# Designing a nanobody against a DUF2384 protein

The target is a DUF2384 domain-containing protein from Alphaproteobacteria.

Target sequence: MLTKAINRIADLWSIKNSDLGAILGVSPASISQLRNGARELSPETKEFELAQYLARLFHSLDAMVGSDDRAAKSWLNTENRELQARPIDLLKTIRGLVACADYLDGYLGTN

Starting nanobody, numbered sequentially along the chain: QVQLQESGGGLVQPGGSLRLSCAASGTDSDILVMGWYRQAPGKERELVASILGTGLTHYAESVEGRFTISRDNVKNTLYLQMNSLKPEDTAMYYCRDRILGSWGQGTQVTVSS

Computed backbone of the complex, before any changes:
């Protein structure tokens, strides 16, 4: 199920295989296999944990933008002055992923 | 695959209340995006409310303060409490796990004086 979810997220937000691979910490070959169905994410691996976190972040960003995929893609690919980077680049590290998640939770948690 | 069944819709007068339910089966993690969407005739579906596995909620501006989304993890059921209903809330309401992509049949809410 997580593999299907990650592929759906990549489709909805037009995340390039190179970026997805960097986010999950896996090789380009592994991403190609995940995208075509030849490989699934295995529980108890680091890439599985990162994929779970990406899915949770997707949920937060999707809620913030009201399921507007253009707005979500714009947010990911535009320099964010408070985060001092493009969010899509931050997702490629654990620290950046957590920073993006905290930022989005701040927006959602005001009520 | 997630199976979703909505219920609780109906005809109500302005100012009235309804509680929608969405029973989800086949769900295997708290990573699923759970939300209520609505579609009025001739319009695109729009997000009304969403809830994260952590309990954090989000509402469309048009319903904030009037609608409350909640989830019963034991029953695996999503709720939408709708108060102070207005004619513009008339729509088919759907629950959806947007990541897994399934839509249910929907439940009609009609607010008419």
């Amino acid at each position: 199920m997580l593999t299907k979810a990650i592929n759906r997220i990549a489709d909805l937000w037009s995340i390039k295989n190179s970026d997805l691979g960097a986010i999950l910490g896996v090789s380009p070959a592994s991403i190609s296999q995940l995208r075509n169905g030849a490989r699934e994410l295995s529980p108890e691996t680091k890439e599985f944990e990162l994929a779970q976190y990406l899915a949770r972040l997707f949920h937060s960003l999707d809620a913030m933008v009201g399921s507007d995929d253009r707005a979500a893609k714009s947010w990911l690919n535009t320099e964010n002055r408070e985060l001092q980077a493009r969010p899509i680049d931050l997702l490629k590290t654990i620290r950046g992923l957590v920073a993006c998640a905290d930022y989005l939770d701040g927006y959602l948690g005001t009520n | 695959q997630v199976q979703l069944q909505e219920s609780g819709g109906g005809l109500v007068q302005p100012g009235g209340s309804l509680r929608l339910s969405c029973a989800a089966s086949g769900t295997d993690s708290d990573i699923l995006v759970m939300g209520w969407y609505r579609q009025a005739p001739g319009k695109e579906r729009e997000l009304v409310a969403s809830i994260l596995g952590t309990g954090l909620t989000h509402y469309a501006e048009s319903v904030e303060g009037r609608f409350t989304i909640s989830r019963d993890n034991v029953k695996n059921t999503l709720y939408l409490q709708m108060n102070s209903l207005k004619p513009e809330d008339t729509a088919m309401y759907y629950c959806r796990d947007r990541i897994l992509g399934s839509w249910g049949q929907g439940t009609q809410v009609t607010v008419s004086s």

All structures and binding outcomes described here come from computation, and none has been measured.

## CDR2 and the other binding loops

The first trial is S50R, in the nanobody's CDR2. The starting design has no reliable placement on the target, so Ser50 has no known partner. The variant is a poorer predicted binder. It also lacks a dependable pose, leaving no contacts to explain the result, and the starting design remains the parent.

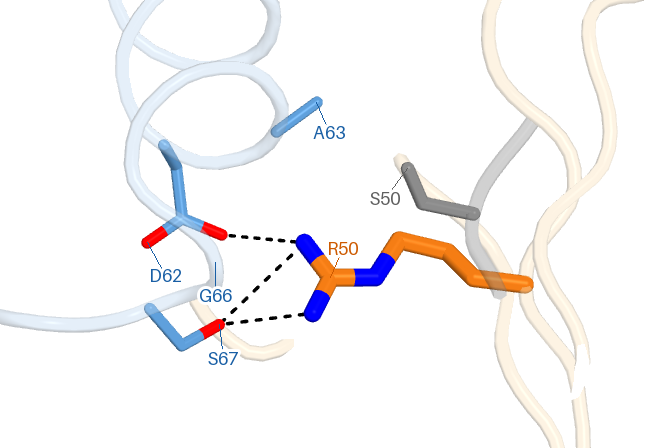
S50R near target Asp62, Ala63, Gly66 and Ser67, with the old side chain gray, the new one orange and target residues blue. Each close-up shows one of several predicted models, with close polar atoms joined by dashes; only those that persist from model to model count as bonds in the text.

M34Y/R98M places an aromatic ring in CDR1 and removes a positive charge from CDR3, at positions with no established contacts. The pair is predicted to be deleterious and is dropped. Placement remains uncertain, so the cause is unclear.

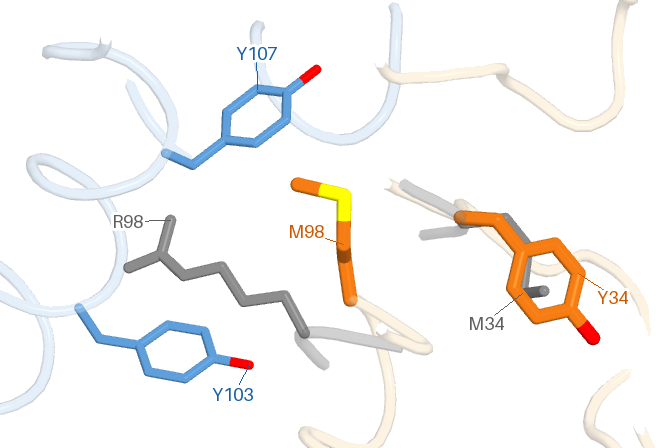
M34Y/R98M near target Tyr103 and Tyr107, with the old binder laid onto the new pose.

I51L moves the branch point of a CDR2 side chain whose partners are likewise unknown. This variant is predicted to bind more tightly and becomes the parent. A credible pose emerges, although Leu51 only grazes target His59. The effect may be indirect, perhaps through the shape of the loop.

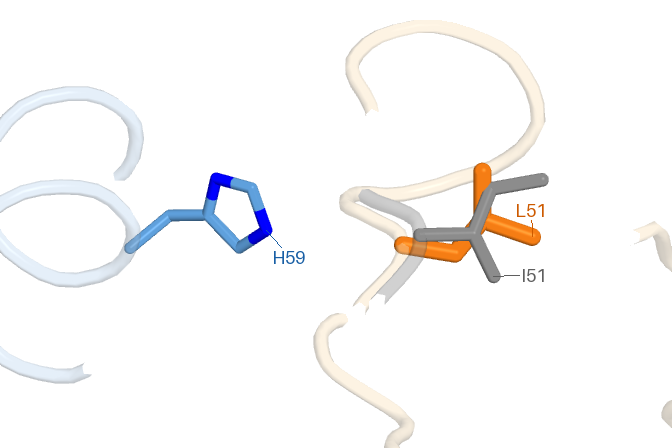
I51L beside target His59, with the old binder laid onto the new pose.

## The target's N-terminal helix and its surroundings

H58T/I99Y alters CDR2 and CDR3 together. Binder His58 rests against target Ala63 and Leu108. Binder Ile99 nestles among target Ala5, Arg8, Ile9 and Phe58, and its backbone hydrogen-bonds to Arg8. The variant is a much poorer predicted binder and is discarded. Its pose is no longer reliable: tyrosine may be too bulky for the pocket, threonine too short to replace histidine, or both.

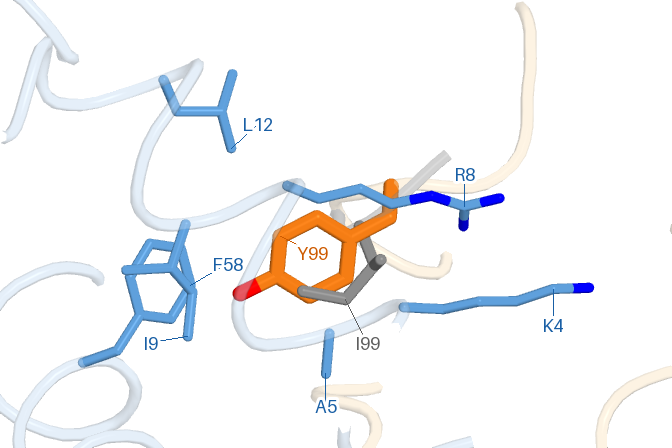
I99Y among target Lys4, Ala5, Arg8, Ile9, Leu12 and Phe58.

In G53R/L100F, the CDR2 glycine has no consistent partner, while the CDR3 leucine lies against target Lys4. The pair is predicted to be strongly beneficial and is carried forward. Phe100 spreads across target Lys4, Ala5 and Arg8, whereas Arg53 makes no lasting contact in this model. Elsewhere, binder Leu56 meets target Arg56, and binder Asp28 loses its salt bridge to Lys4. A ring plausibly suits the long carbon stems of lysine and arginine, though the mutations' contributions cannot be separated.

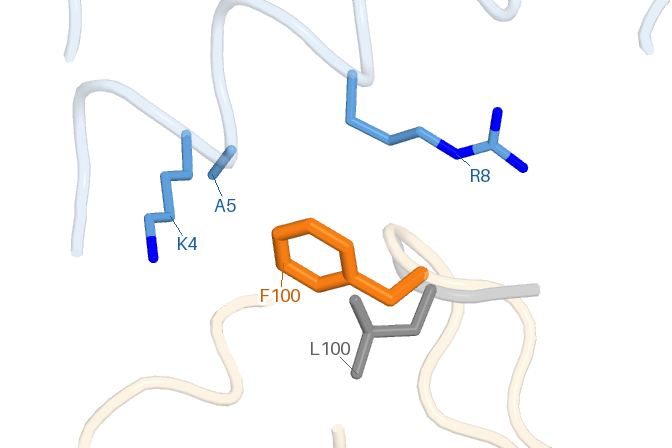
L100F beside target Lys4, Ala5 and Arg8.

D30I/H58L replaces two polar residues with hydrophobic ones. Asp30 in CDR1 hydrogen-bonds to the backbone of target Met1, and binder His58 still contacts target Ala63 and Leu108. The variant is predicted to bind far more weakly, and the parent stands. No trustworthy pose remains. Isoleucine cannot supply the side-chain hydrogen bond, and leucine lacks histidine's flat, polar ring, so either could be responsible.

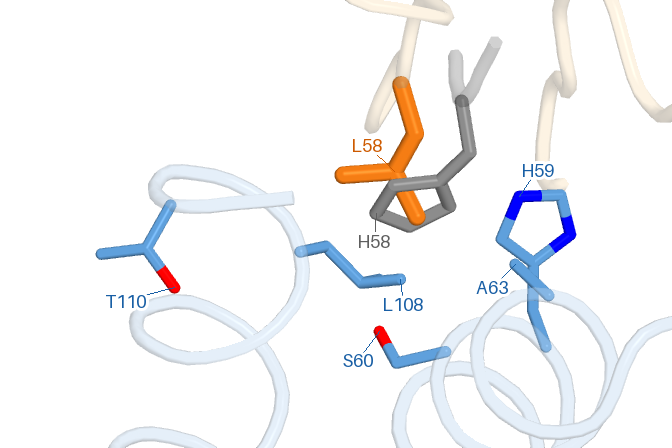
H58L near target His59, Ser60, Ala63 and Leu108.

L32P/T57D changes a CDR1 leucine that leans on target Ala55 and a CDR2 threonine that brushes target His59. The combination is predicted to be strongly deleterious and is set aside. The model can no longer place the nanobody with confidence. Proline may distort CDR1 by restricting its backbone, but the added charge is also a candidate.

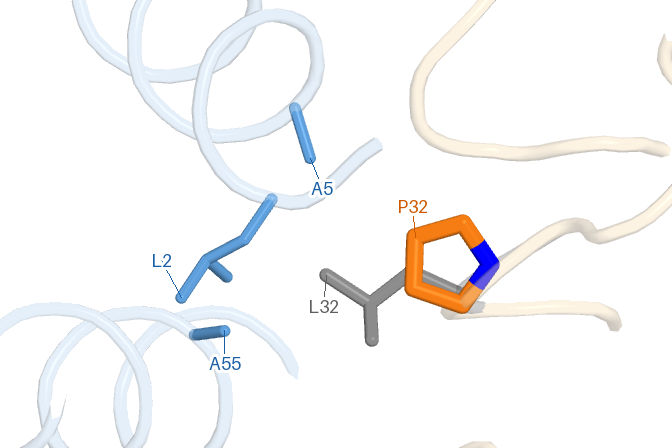
L32P near target Leu2, Ala5 and Ala55.

V33I/F100W enlarges two side chains. Val33 in CDR1 contacts target Phe58 and His59, and binder Phe100 covers target Lys4, Ala5 and Arg8. The result is a better predicted binder, which becomes the parent. Ile33 keeps valine's partners, while Trp100 retains Lys4 and Arg8 but loses Ala5. Binder Leu47 and His58 gain contacts with target Ala63 and Ser60, respectively. A slightly larger residue at 33 may fill the interface better, although neither mutation is tested alone.

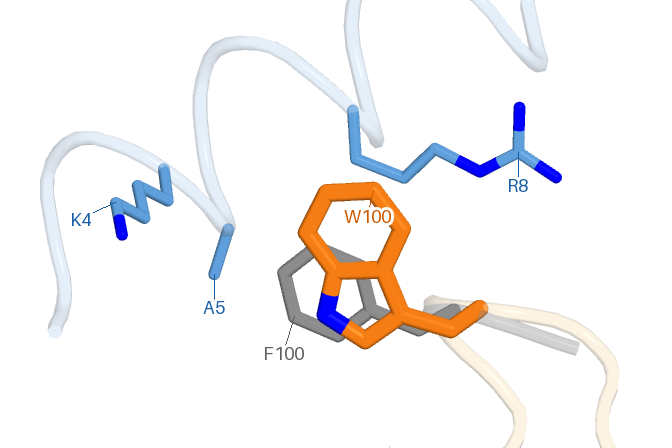
F100W beside target Lys4, Ala5 and Arg8.

L51I/W100F reverses two earlier mutations, at a leucine that skims target His59 and a tryptophan lying over target Lys4 and Arg8. Predicted binding improves, and both reversions are kept. The new residues touch the same partners, so contacts do not explain the gain. Since Ile33 survives while tryptophan proves dispensable, V33I looks the likelier source of the preceding improvement. The advantage of Leu51 may have depended on the earlier background.

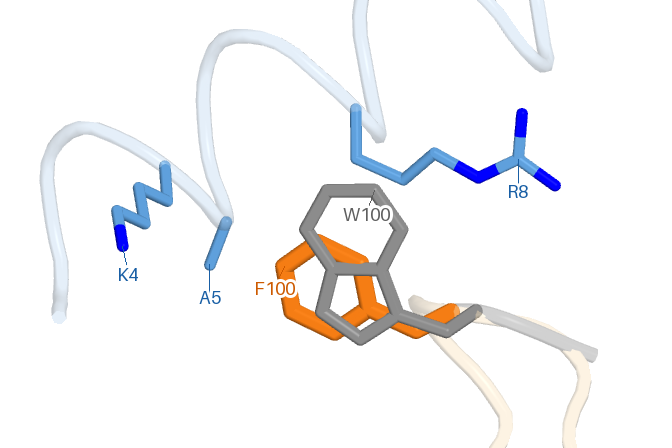
W100F beside target Lys4, Ala5 and Arg8.

## The faces around target Phe58 and His59

T57D/I99L revisits binder Thr57, at the fringe of target His59, and binder Ile99, in the pocket formed by target Ala5, Arg8, Ile9 and Phe58. The pair is predicted to be neutral, so the parent is unchanged. Leu99 preserves the pocket contacts and the backbone hydrogen bond, probably because it matches isoleucine in size and hydrophobicity. Asp57 stays peripheral, and binder His58 loses its packing against target Ser60. Tolerance of aspartate here points to proline as the likelier problem in L32P/T57D.

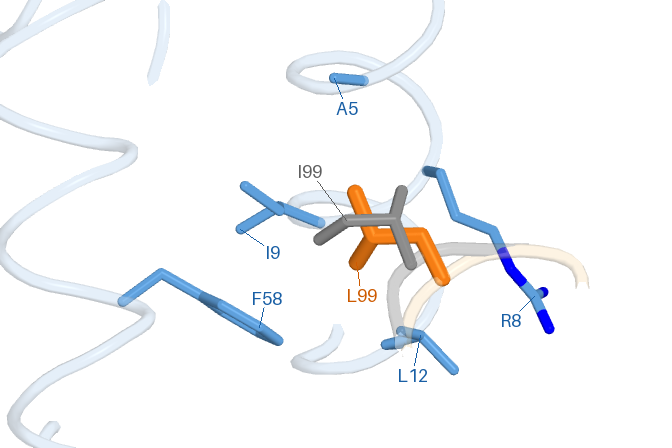
I99L among target Ala5, Arg8, Ile9, Leu12 and Phe58.

L56I/I99T reshapes the CDR2 leucine that contacts target Arg56 and puts a smaller, polar residue into the pocket occupied by binder Ile99. Predicted binding is much weaker, and the variant is rejected. It has no dependable pose. Threonine would underfill the pocket and bring a hydroxyl into largely nonpolar surroundings, though altered branching at 56 may also contribute.

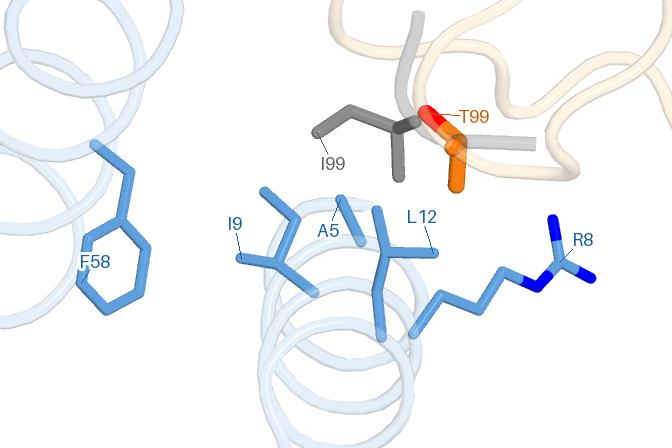
I99T among target Ala5, Arg8, Ile9, Leu12 and Phe58.

R53L/R98L removes two binder arginines. In the present parent, Arg53 rests on target Met1, while Arg98 lies against target Phe58 and Asp62 and forms salt bridges with Asp62 and Asp69. The double mutation is predicted to be highly deleterious and is not retained. The pose becomes uncertain. Leucine cannot pair with the aspartates, making position 98 the likelier cause, although it is not isolated.

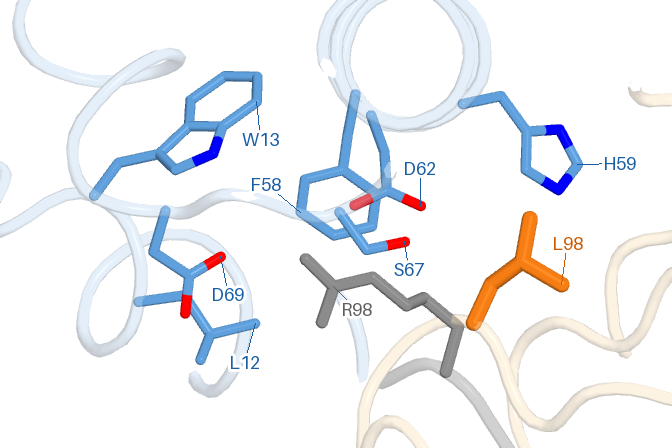
R98L near target Trp13, Phe58, Asp62 and Asp69.

I51Q/T57S changes two CDR2 residues that make only glancing contact with target His59. The variant is predicted to bind about as well as the parent, which stays. Both replacements remain marginal, and binder His58 again loses its packing against target Ser60. These positions seem to ask little of their side chains in this background.

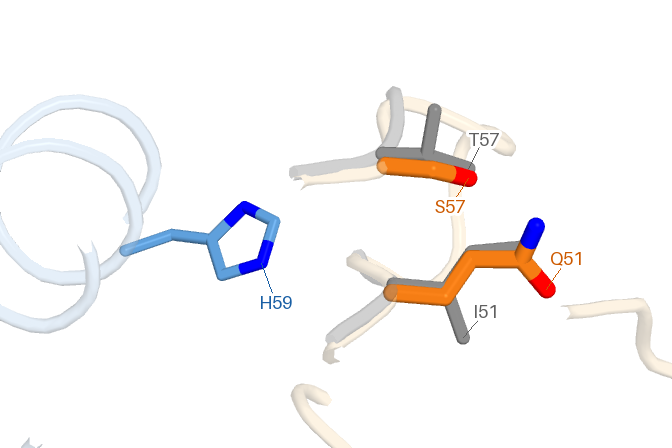
I51Q/T57S beside target His59.

T57N tests the same lightly contacting threonine on its own. The mutation is predicted to be neutral and is not adopted. Asn57 merely brushes target His59, as aspartate and serine did, suggesting that this position accepts a range of small polar residues.

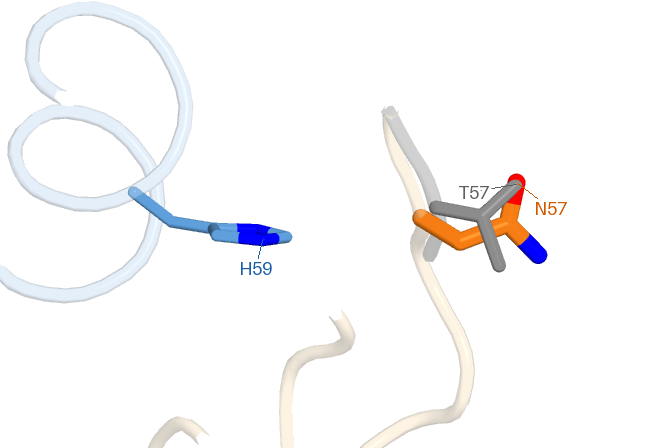
T57N beside target His59.

## The region around target Asp62 and Asp69

R53K/R98H substitutes the binder arginine touching target Met1 and the one bridging target Asp62 and Asp69. This is a far poorer predicted binder, and the parent is kept. Lys53 still reaches Met1, but His98 offers only a hydrogen bond to Asp62. Binder Arg96 gains a hydrogen bond to target Ser67, while framework residues Tyr37 and Leu47 lose their packing against target Ser67 and Gly66. Histidine, shorter and mostly uncharged, probably cannot replace arginine between the aspartates.

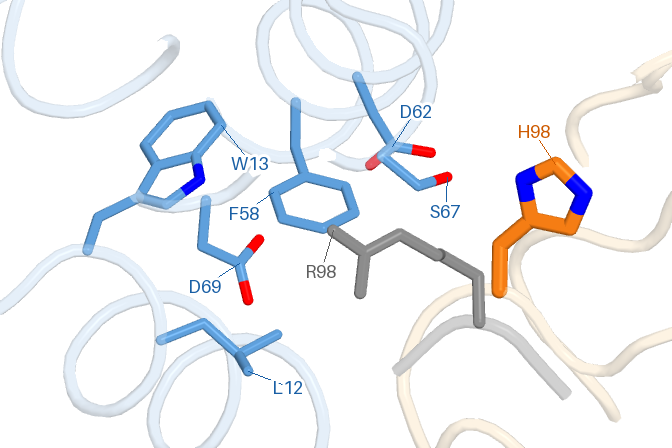
R98H near target Phe58, Asp62, Ser67 and Asp69.

In L32I/S50D, the CDR1 leucine now lightly touches target Met1, Ala5 and Ala55, and the CDR2 serine hydrogen-bonds to target His59. The variant is predicted to bind much more weakly and is dropped. No reliable pose is found. Asp50 would bring negative charge near target Asp62, but the earlier S50R was also unfavorable, so size may matter as well as charge. An effect of Ile32 cannot be excluded.

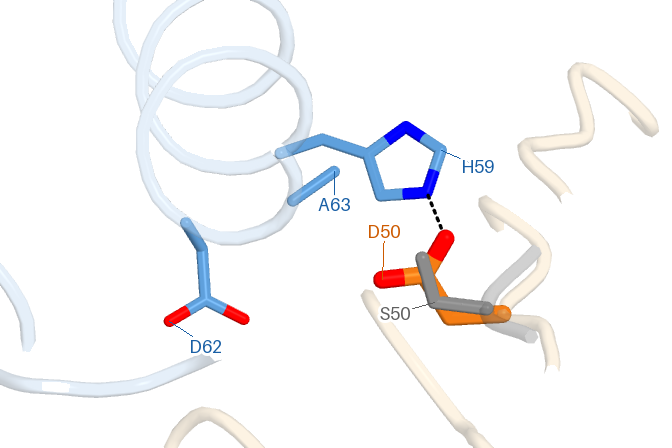
S50D near target His59, Asp62 and Ala63.

I33Y/I99L alters binder Ile33, which sits against target Phe58 and His59, along with the pocket-filling Ile99. The pair is predicted to be strongly deleterious and is discarded. Tyr33 hydrogen-bonds to target Asp62 and the His59 backbone, but both it and Leu99 lose Phe58. Binder Arg98 picks up target Ser67, while binder Leu56 leaves target Arg56 and binder His58 loses its His59 contact and Ser60 hydrogen bond. Because Leu99 was tolerated earlier, tyrosine's bulk probably disturbs the fit more than its hydrogen bonds repay.

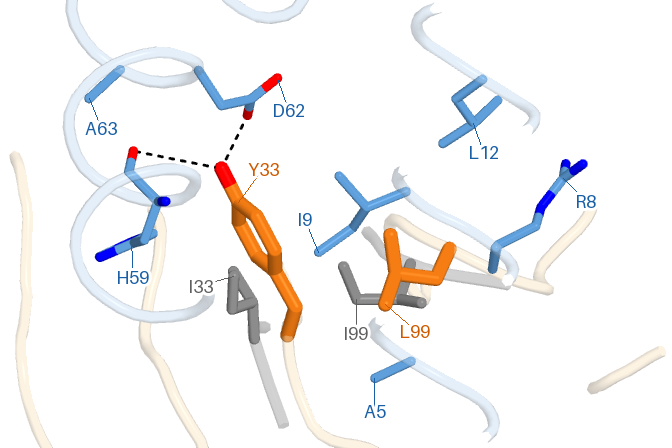
I33Y/I99L near target Ala5, Arg8, Ile9, His59 and Asp62.

I51P/R98K puts proline at a CDR2 position bordering target His59 and lysine in place of the arginine paired with target Asp62 and Asp69. Predicted binding falls sharply, so the parent stays. The nanobody adopts a different pose, with Lys98 hydrogen-bonding to target Tyr103 and Tyr107 and Pro51 grazing Tyr107. Lysine keeps the charge but lacks arginine's broad hydrogen-bonding group. That difference, a proline-distorted CDR2, or both could explain the move.

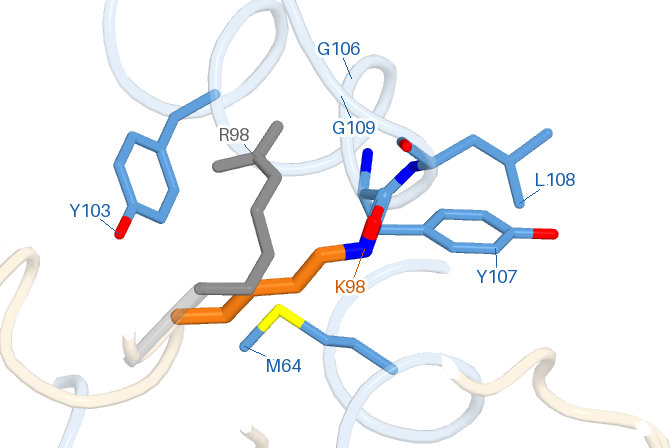
R98K near target Tyr103 and Tyr107, with the old binder laid onto the new pose.

I33N/R98I makes the binder's contact with target Phe58 and His59 polar, and its contact with the target aspartates hydrophobic. The variant is a much poorer predicted binder and is rejected. It cannot be placed reliably, probably because each new side chain is chemically mismatched to its surroundings.

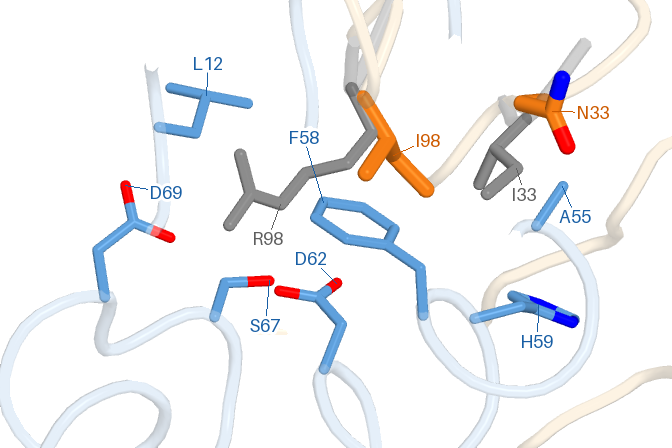
I33N/R98I near target Phe58, His59, Asp62 and Asp69, with the variant laid onto the earlier design's pose.

## The assembled interface

The best design is the parent produced by L51I/W100F. It differs from the start by V33I/G53R/L100F, has a confidently modelled interface and is predicted to bind far more tightly.

Final sequence: QVQLQESGGGLVQPGGSLRLSCAASGTDSDILIMGWYRQAPGKERELVASILRTGLTHYAESVEGRFTISRDNVKNTLYLQMNSLKPEDTAMYYCRDRIFGSWGQGTQVTVSS

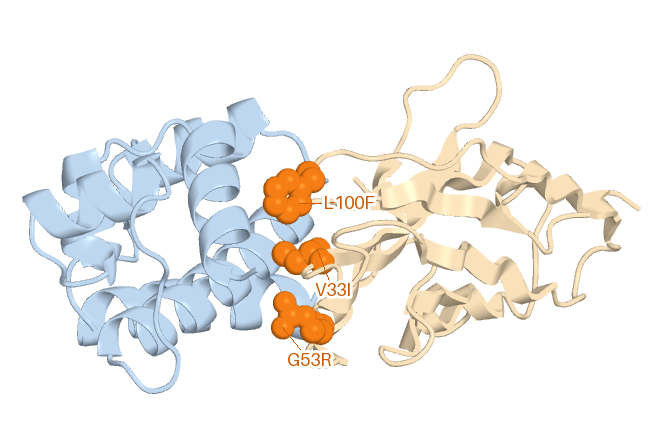
The final complex, with the target pale blue, the binder pale orange and side chains that differ from the start shown as orange spheres.

Most mutations were tested in pairs, so individual preferences are inferences. In CDR3, the predictions favor arginine at 98 to pair with target Asp62 and Asp69, isoleucine or leucine at 99 to fill the pocket beside target Ile9 and Phe58, and an aromatic ring at 100, preferably phenylalanine, across target Lys4 and Arg8. In CDR1, they favor a compact hydrophobic residue such as Ile33 against target Phe58 and His59.

In CDR2, the favored design uses Ser50 to hydrogen-bond to target His59, Leu52 and Leu56 to cover target Arg56, and Arg53 to reach target Met1. Binder His58 hydrogen-bonds to target Ser60 and contacts Ala63 and Leu108. Framework residues Tyr37 and Leu47 meet target Ser67 and Gly66. Binder position 57 and, to a lesser degree, position 51 leave room for variation.

The predictions argue against replacing binder Arg98 or His58, placing tyrosine or polar residues at 33 or 99, adding a charged side chain at 50, and introducing proline at 32 or 51.